# Swaps in a minibinder against a Prevotellaceae DUF5675 protein

The target is a DUF5675 domain-containing protein from Prevotellaceae, or possibly one domain of it.

Target sequence: MELILERIAKRKTYTIGHLYIAKEPDGNNPGLGQPLTKGLQICDTLEPTWRDYANGAYKVKGRSAIPEGRYAVVISFSPKFKQWLPILLGVPKFEGIRIHAGNTSEDTEGCILVGRNLIVGQVVDSRIWVHRLKQKIVEAKGRGEAVWITIR

Starting binder sequence: MFDDSEEFIDAFFEVSDELSSDNPDKDAILRRLDELIEIYKKYPNARFLLVMARAEREYLERQ

This is the structural model for those sequences.
């Protein structure tokens, strides 16, 4: 299962995105070397301030969105949240990057919050959308599929 | 007909997410996990859930 996080608004203290499941590749002609095609939008996302790392921007500890890239996603138990939550693997210069519930950029130091962007700079219904997302991830893992997220 | 995997996933998270509630009943959660483990053992397509349920049971026993 391929997820796509499309960042659509980069503001001073937060970043808004859209989270999609990618369309399954055409079984006859997989799009080798082509961009993933967006499919069903799952929800919206909220992250800290976007940094242009490719052009020499620095990470500001606790206030920076993670680099663009493609990351493996697994589910692990979080002692902090007392829940099984998605976690992104191999994120450069970040550790413990999860997808979890929260409403404002003050609720994250680099993790991805999910929900509905119905309020400027915020997401609502975050717990509902985390639940729905982790159900889809566990379903894919149960079929033996790897889960990847592309952040762009 | 309905996909059994969706019901199994829902049942697991209904039990597991109770741990994050304000006053979780750990013994009730352990009993419900044991019930789910016995169910998941019977279904090859629930093997991922079986791993998760056993791991959470072990975590709770150490507390």
């Amino acid at each position: 299962m391929e997820l796509i996080l499309e960042r659509i608004a980069k503001r001073k203290t937060y970043t808004i995105g859209h989270l999609y499941i990618a369309k399954e590749p055409d079984g006859n002609n997989p799009g080798l070397g082509q961009p993933l095609t967006k499919g069903l939008q799952i929800c919206d996302t909220l992250e800290p301030t976007w940094r242009d790392y490719a052009n020499g921007a620095y990470k500001v500890k606790g206030r920076s969105a993670i680099p663009e890239g493609r990351y493996a996603v697994v589910i692990s138990f979080s002692p902090k949240f007392k829940q099984w939550l998605p976690i992104l693997l191999g994120v450069p210069k970040f550790e413990g990057i999860r997808i979890h519930a929260g409403n404002t950029s003050e609720d994250t130091e680099g993790c991805i919050l999910v929900g509905r962007n119905l309020i400027v700079g915020q997401v609502v219904d975050s717990r509902i959308w985390v639940h729905r997302l982790k159900q889809k991830i566990v379903e894919a893992k149960g079929r033996g599929e790897a889960v990847w997220i592309t952040i762009r | 007909m309905f996909d059994d995997s969706e019901e199994f996933i829902d049942a697991f998270f209904e039990v597991s997410d109770e741990l994050s509630s304000d006053n979780p009943d750990k013994d009730a959660i352990l009993r419900r996990l044991d019930e789910l483990i016995e169910i998941y053992k019977k279904y090859p397509n629930a093997r991922f859930l079986l791993v998760m349920a056993r791991a959470e049971r072990e975590y709770l026993e150490r507390q």

Every structure here is computed, and every binding outcome is inferred from those structures rather than measured.

## S16R, L19F and F48M

This variant is predicted to bind far more weakly than the parent sequence, the best design so far. In the binder's first helix, R16 reaches the target's F77 and K82, which S16 hardly engages, but F19 loses leucine's hold on those same residues. In the third helix, M48 keeps target K141 and trades V138 for I75. The binder's D17 also loses its salt bridge to target K134. No single swap can be blamed.

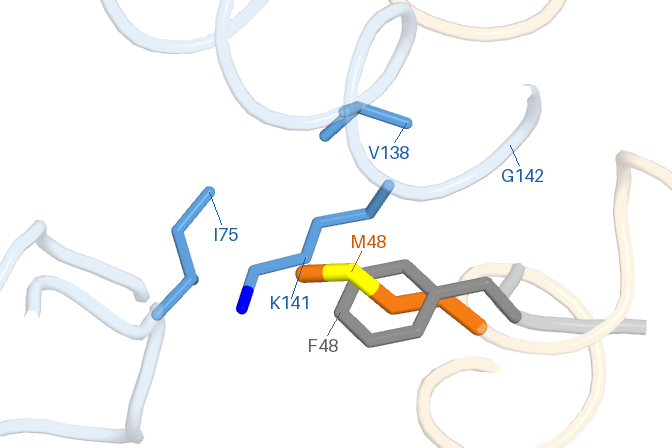
F48M beside target I75, V138, K141 and G142, with the old side chain gray, the new one orange and target residues blue. Here and below, any dashes link polar atoms that lie close in one sampled model; the text follows the consensus of the predictions, so the two can differ.

## I9V and Y59H

Together these swaps are predicted to weaken binding sharply. In the parent sequence, first-helix I9 rests on the target's Q135, V138 and E139, while third-helix Y59 lies against target F77 and hydrogen-bonds to K82. Both replacements are smaller, but the variant has no reliable placement to show which change matters.

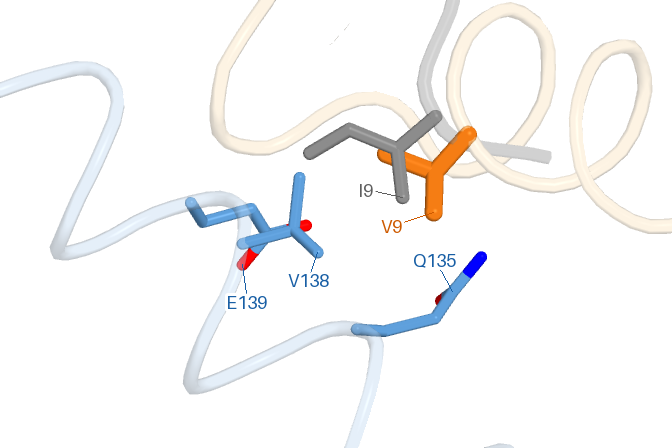
I9V near target Q135, V138 and E139.

## I9Y and D10S

Predicted binding falls steeply with this pair. The binder's Y9 meets the same target residues as isoleucine, whereas neighboring S10 loses aspartate's hydrogen bond to target Q135. The bulky ring may suit this helical surface poorly, though the contacts alone do not explain so large a drop.

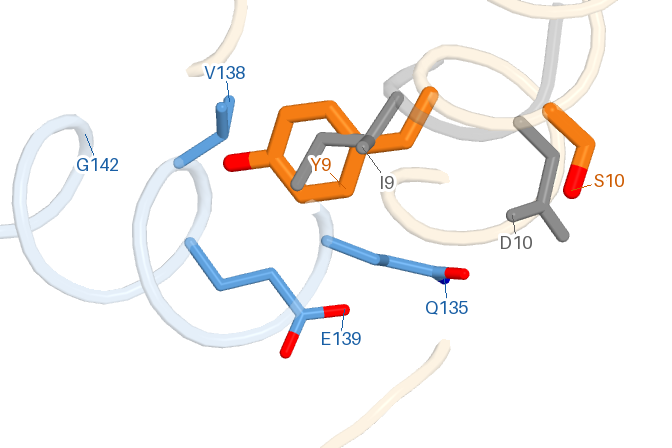
I9Y and D10S with target Q135, V138, E139 and G142.

## D3E and M52R

This variant is also predicted to weaken binding greatly. D3, in the binder's opening loop, has no lasting target contact, while third-helix M52 spans the target's W84 and V138. Putting a charge between those nonpolar side chains is the likelier cost, although the model cannot place the variant with certainty.

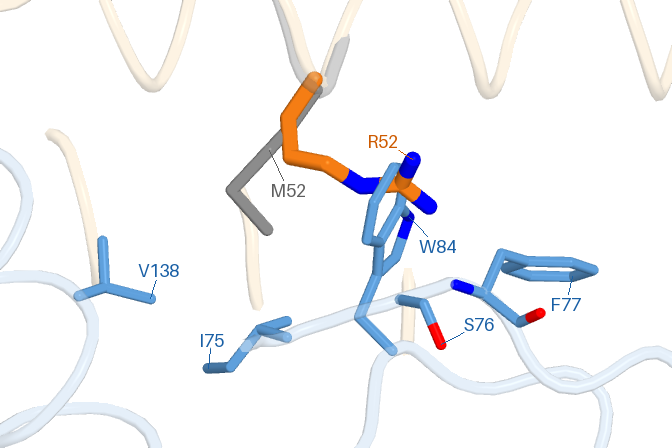
M52R, overlaid on the earlier design's pose, with target I75, S76, F77, W84 and V138.

## D10E, F13V and D17H

Much weaker binding is predicted for these first-helix swaps. In the parent sequence, D10 hydrogen-bonds to target Q135, F13 covers target K134 and V138, and D17 pairs with the charge of K134. Valine offers less nonpolar surface and histidine lacks the negative charge, so either could hurt. No dependable complex emerges to tell them apart.

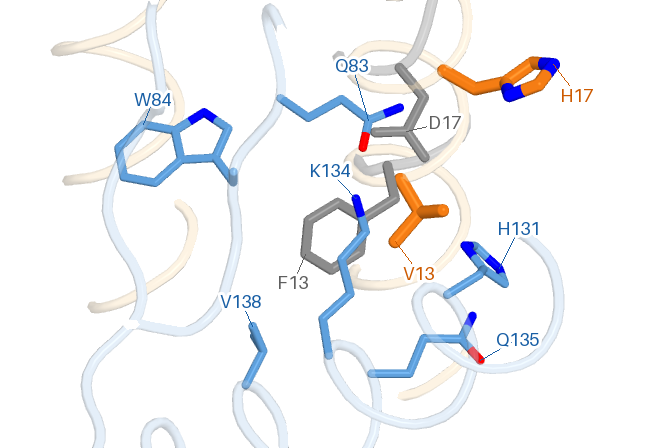
F13V and D17H, overlaid on the earlier design's pose, with target Q83, W84, H131, K134, Q135 and V138.

## F13Y, Y59M and Q63S

The combination is predicted to weaken binding severely. Y13 adds a hydroxyl to the binder ring that sits on target K134 and V138, and M59 removes the ring and hydroxyl that meet target F77 and K82. The binder's terminal Q63 only grazes K82, making the aromatic swaps the stronger suspects, but the variant's placement is unresolved.

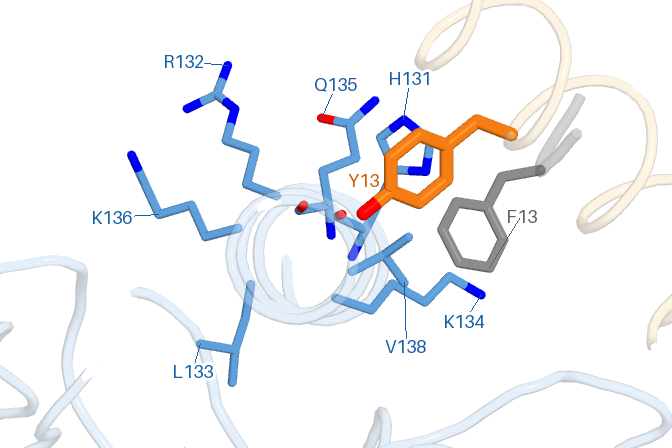
F13Y, overlaid on the earlier design's pose, with target H131 through K136 and V138.

## D10E and M52F

These swaps are predicted to weaken binding, though less drastically. The binder's E10 only brushes target H131 and Q135, without aspartate's hydrogen bond. F52 keeps target W84 but exchanges V138 for I75. Nearby, binder L49 leaves V138, and F48 moves from target K141 to G142. A rigid ring may disturb packing that flexible methionine accommodates.

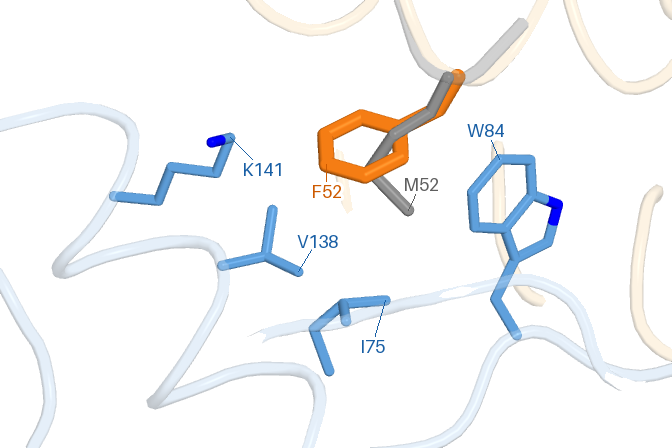
M52F among target I75, W84, V138 and K141.

## F12G, S20V and E56R

A large loss of binding is predicted. In the parent sequence, first-helix F12 and third-helix E56 both lie against target W84, with E56 also hydrogen-bonding to it, and binder S20 hydrogen-bonds to target Q83. The swaps remove a ring, remove a hydroxyl and reverse a charge, and glycine may also loosen the helix. The resulting complex is too uncertain to separate these effects.

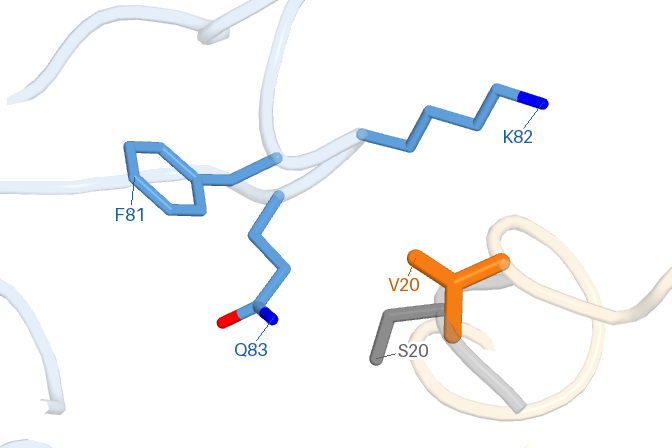
S20V next to target F81, K82 and Q83.

## E6N and I9V

This pair is predicted to strengthen binding, and the variant becomes the parent sequence. E6, in the binder's opening loop, has no stable target contact, whereas N6 settles against target E139 with a backbone hydrogen bond. V9 retains target Q135 and V138 but lets go of E139. Removing a negative charge plausibly lets the loop approach that glutamate. I9V also appears in the much weaker Y59H variant, so its effect depends on context or is outweighed by its partner.

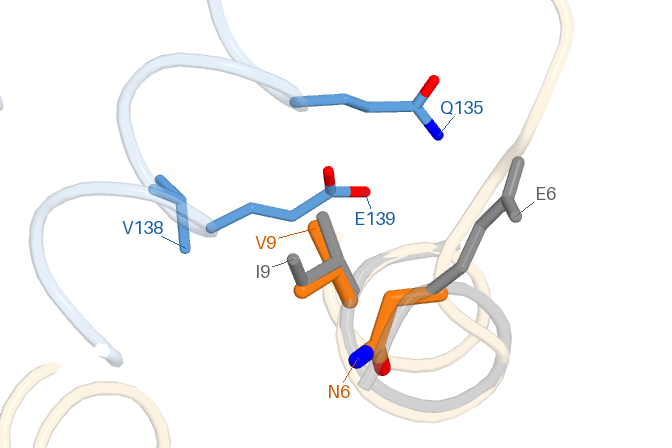
I9V and E6N with target Q135, V138 and E139.

## A55R and E56Q

Predicted binding is essentially unchanged, and the parent sequence stays. In the binder's third helix, R55 touches target W84 as alanine does. Q56 preserves the hydrogen bond to W84 and adds contact with target F77, while binder L19 loses target K82. In this pairing, a neutral amide of glutamate's length appears to serve as well as the acid.

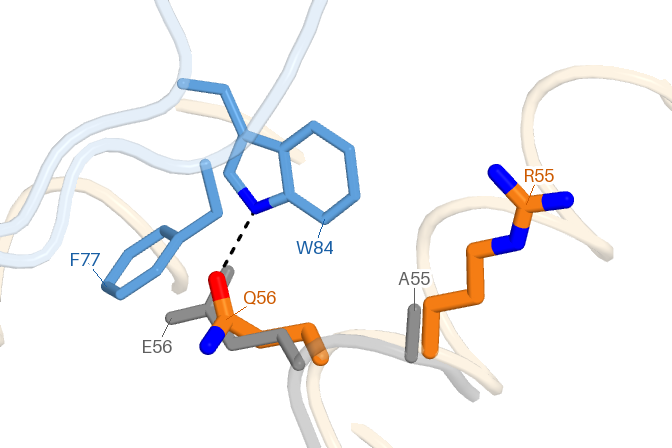
E56Q and A55R beside target F77 and W84.

## F2L, D10F and F12D

These swaps are predicted to weaken binding substantially. In the current parent sequence, the binder's loop residue F2 nestles among target I21, I42, R132, L133 and K136, a site leucine may fill less well. F10 gives up the side chain that hydrogen-bonds to target Q135, and D12 puts a charge where a ring meets target W84. Without a trustworthy placement, each remains only a possible cause.

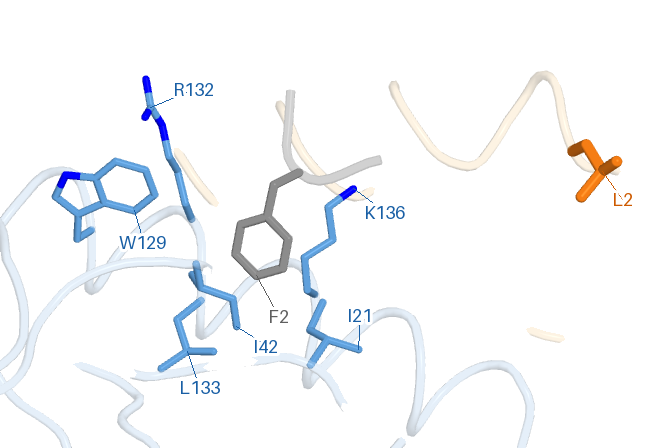
F2L, overlaid on the earlier design's pose, with target I21, I42, W129, R132, L133 and K136.

## S16T and E56A

The variant is predicted to bind much more weakly. The binder's T16 makes fuller contact with target W84 than serine does, but A56, while still touching W84, cannot hydrogen-bond to it through its side chain. Binder A55 also loses W84, and F13 loses target Q135. The added packing apparently fails to make up for these losses.

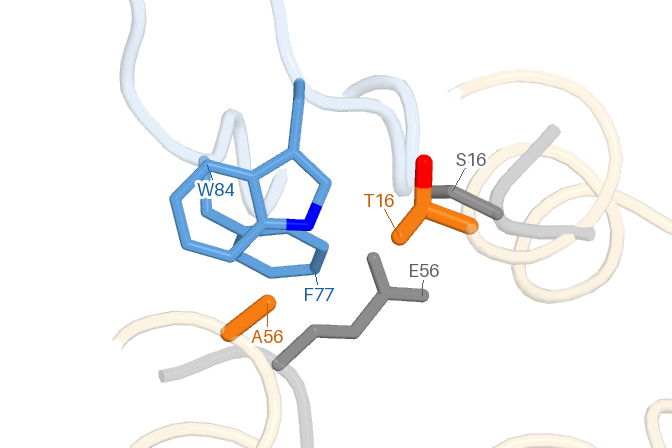
E56A and S16T with target F77 and W84.

## F2W and F12L

Predicted binding drops heavily. W2 brings a larger ring to the binder's contact with target I21, I42 and L133, and L12 takes away the aromatic partner of target W84. The variant cannot be positioned reliably. Both sites may prefer phenylalanine, but since they change together here and in the F2L variant, either could account for the losses.

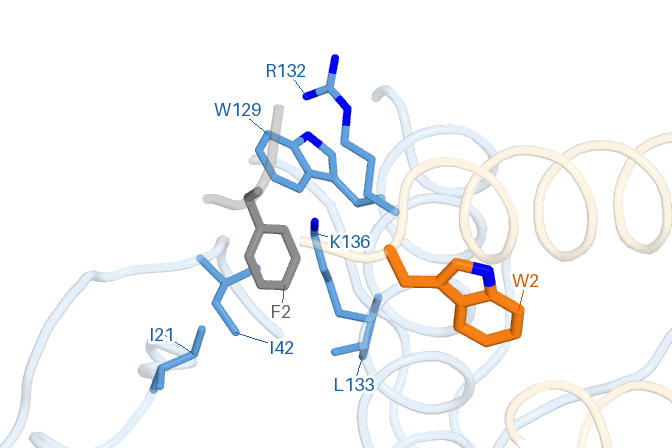
F2W, overlaid on the earlier design's pose, with target I21, I42, W129, R132, L133 and K136.

## N6D, S20G and E56D

Together these are predicted to weaken binding markedly. The binder's D6 places a negative charge close to target E139 in place of asparagine's favorable contact, and G20 loses the hydrogen bond to target Q83. The shorter D56 still hydrogen-bonds to target W84, so that bond alone is not enough. The binder shifts, with D10 and F13 reaching target H131 while D17 loses its salt bridge to K134. Repulsion at position 6 would fit the earlier gain with E6N.

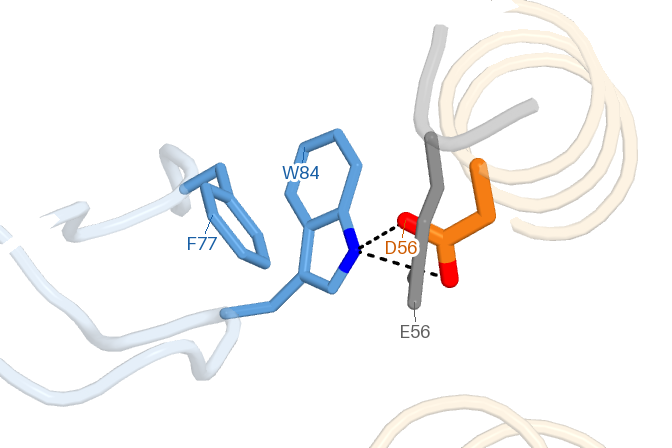
E56D near target F77 and W84.

## L49M and E56K

Far weaker binding is again predicted. In the binder's third helix, M49 only skims target V138, which leucine contacts firmly, and K56 touches target W84 without a hydrogen bond. The binder moves, F13 slides from target V138 toward H131, and the salt bridge to target K134 breaks. Lysine cannot accept a hydrogen bond from the tryptophan, which may contribute.

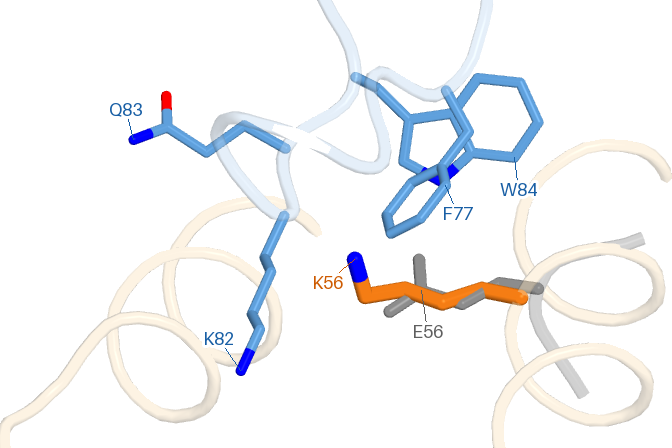
E56K with target F77, K82, Q83 and W84.

## S5P, F13Y and N45G

This set is predicted to weaken binding by a wide margin. The binder's loop residues S5 and N45 sit at the fringe, near target E139 and G142 respectively, whereas F13 lies across target K134, Q135 and V138. Both variants carrying F13Y lack a credible placement, suggesting that the hydroxyl fits poorly, though proline and glycine could also alter the loops.

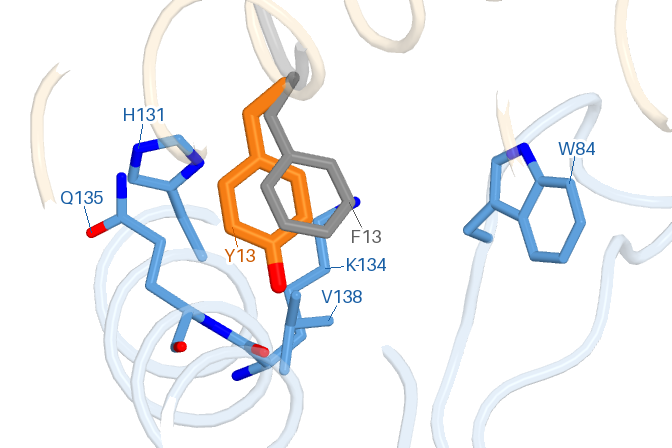
F13Y, overlaid on the earlier design's pose, with target W84, H131, K134, Q135 and V138.

## D10K, L19Y and N45D

These swaps are predicted to strengthen binding, and all are carried forward. The binder's K10 gives up the hydrogen bond to target Q135, showing that it is dispensable here. Y19 keeps leucine's contacts with target F77 and K82, D45 remains marginal at target G142, and binder V9 gains target E139. Tyrosine could suit a mixed aromatic and charged surface, but phenylalanine loses these contacts in another combination, and the small contact changes do not clearly explain the gain.

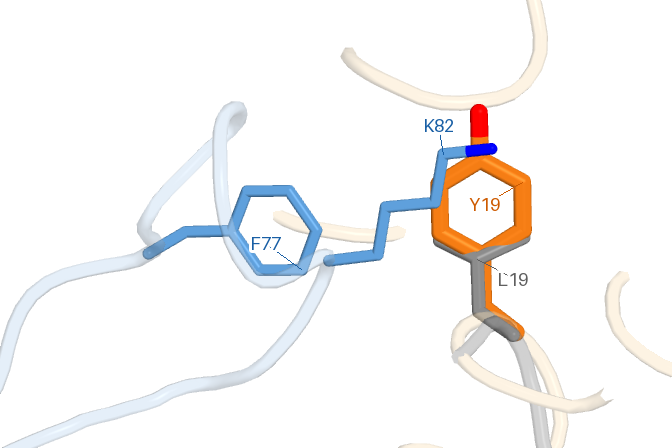
L19Y against target F77 and K82.

## The resulting design

The best design carries E6N, I9V, D10K, L19Y and N45D. It is predicted to bind far more strongly than the starting design, with a confidently modelled interface.

Final binder sequence: MFDDSNEFVKAFFEVSDEYSSDNPDKDAILRRLDELIEIYKKYPDARFLLVMARAEREYLERQ

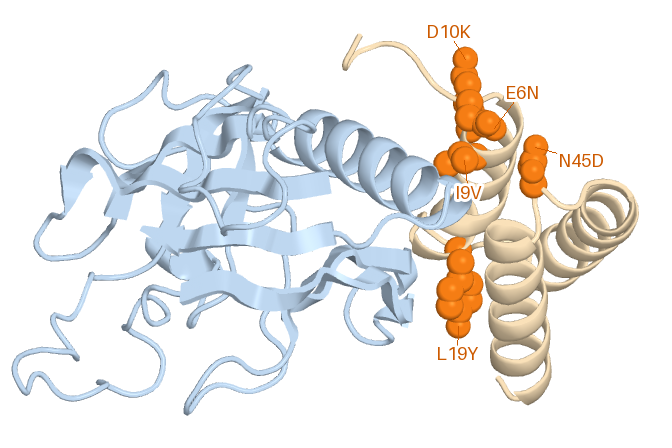
The whole final complex, with the target pale blue, the binder pale orange and side chains that differ from the start as orange spheres.

## What the predictions favor

Along the target's helix, the predictions favor nonpolar cover for V138 from binder V9, F13, F48 and M52, with an acidic D17 paired to target K134. Near target E139 they favor neutral N6 over an acid. The binder's opening loop adds F2 among target I21, I42, W129 and L133, along with backbone hydrogen bonds to K136.

On the target's strands, W84 is best served by binder F12, M52 and a hydrogen-bond acceptor of glutamate's or glutamine's length at position 56. Binder Y19 and Y59 cover target F77, and the small hydroxyl side chain of S20 bonds to target Q83. Binder positions 10, 45 and 55 appear more accommodating.

The predictions argue against a charge at binder positions 12 or 52, tyrosine at 9 or 13, a short or positive side chain at 56, and replacing F2 or Y59. Because every variant combines swaps, these preferences are inferences, and none rests on an isolated change.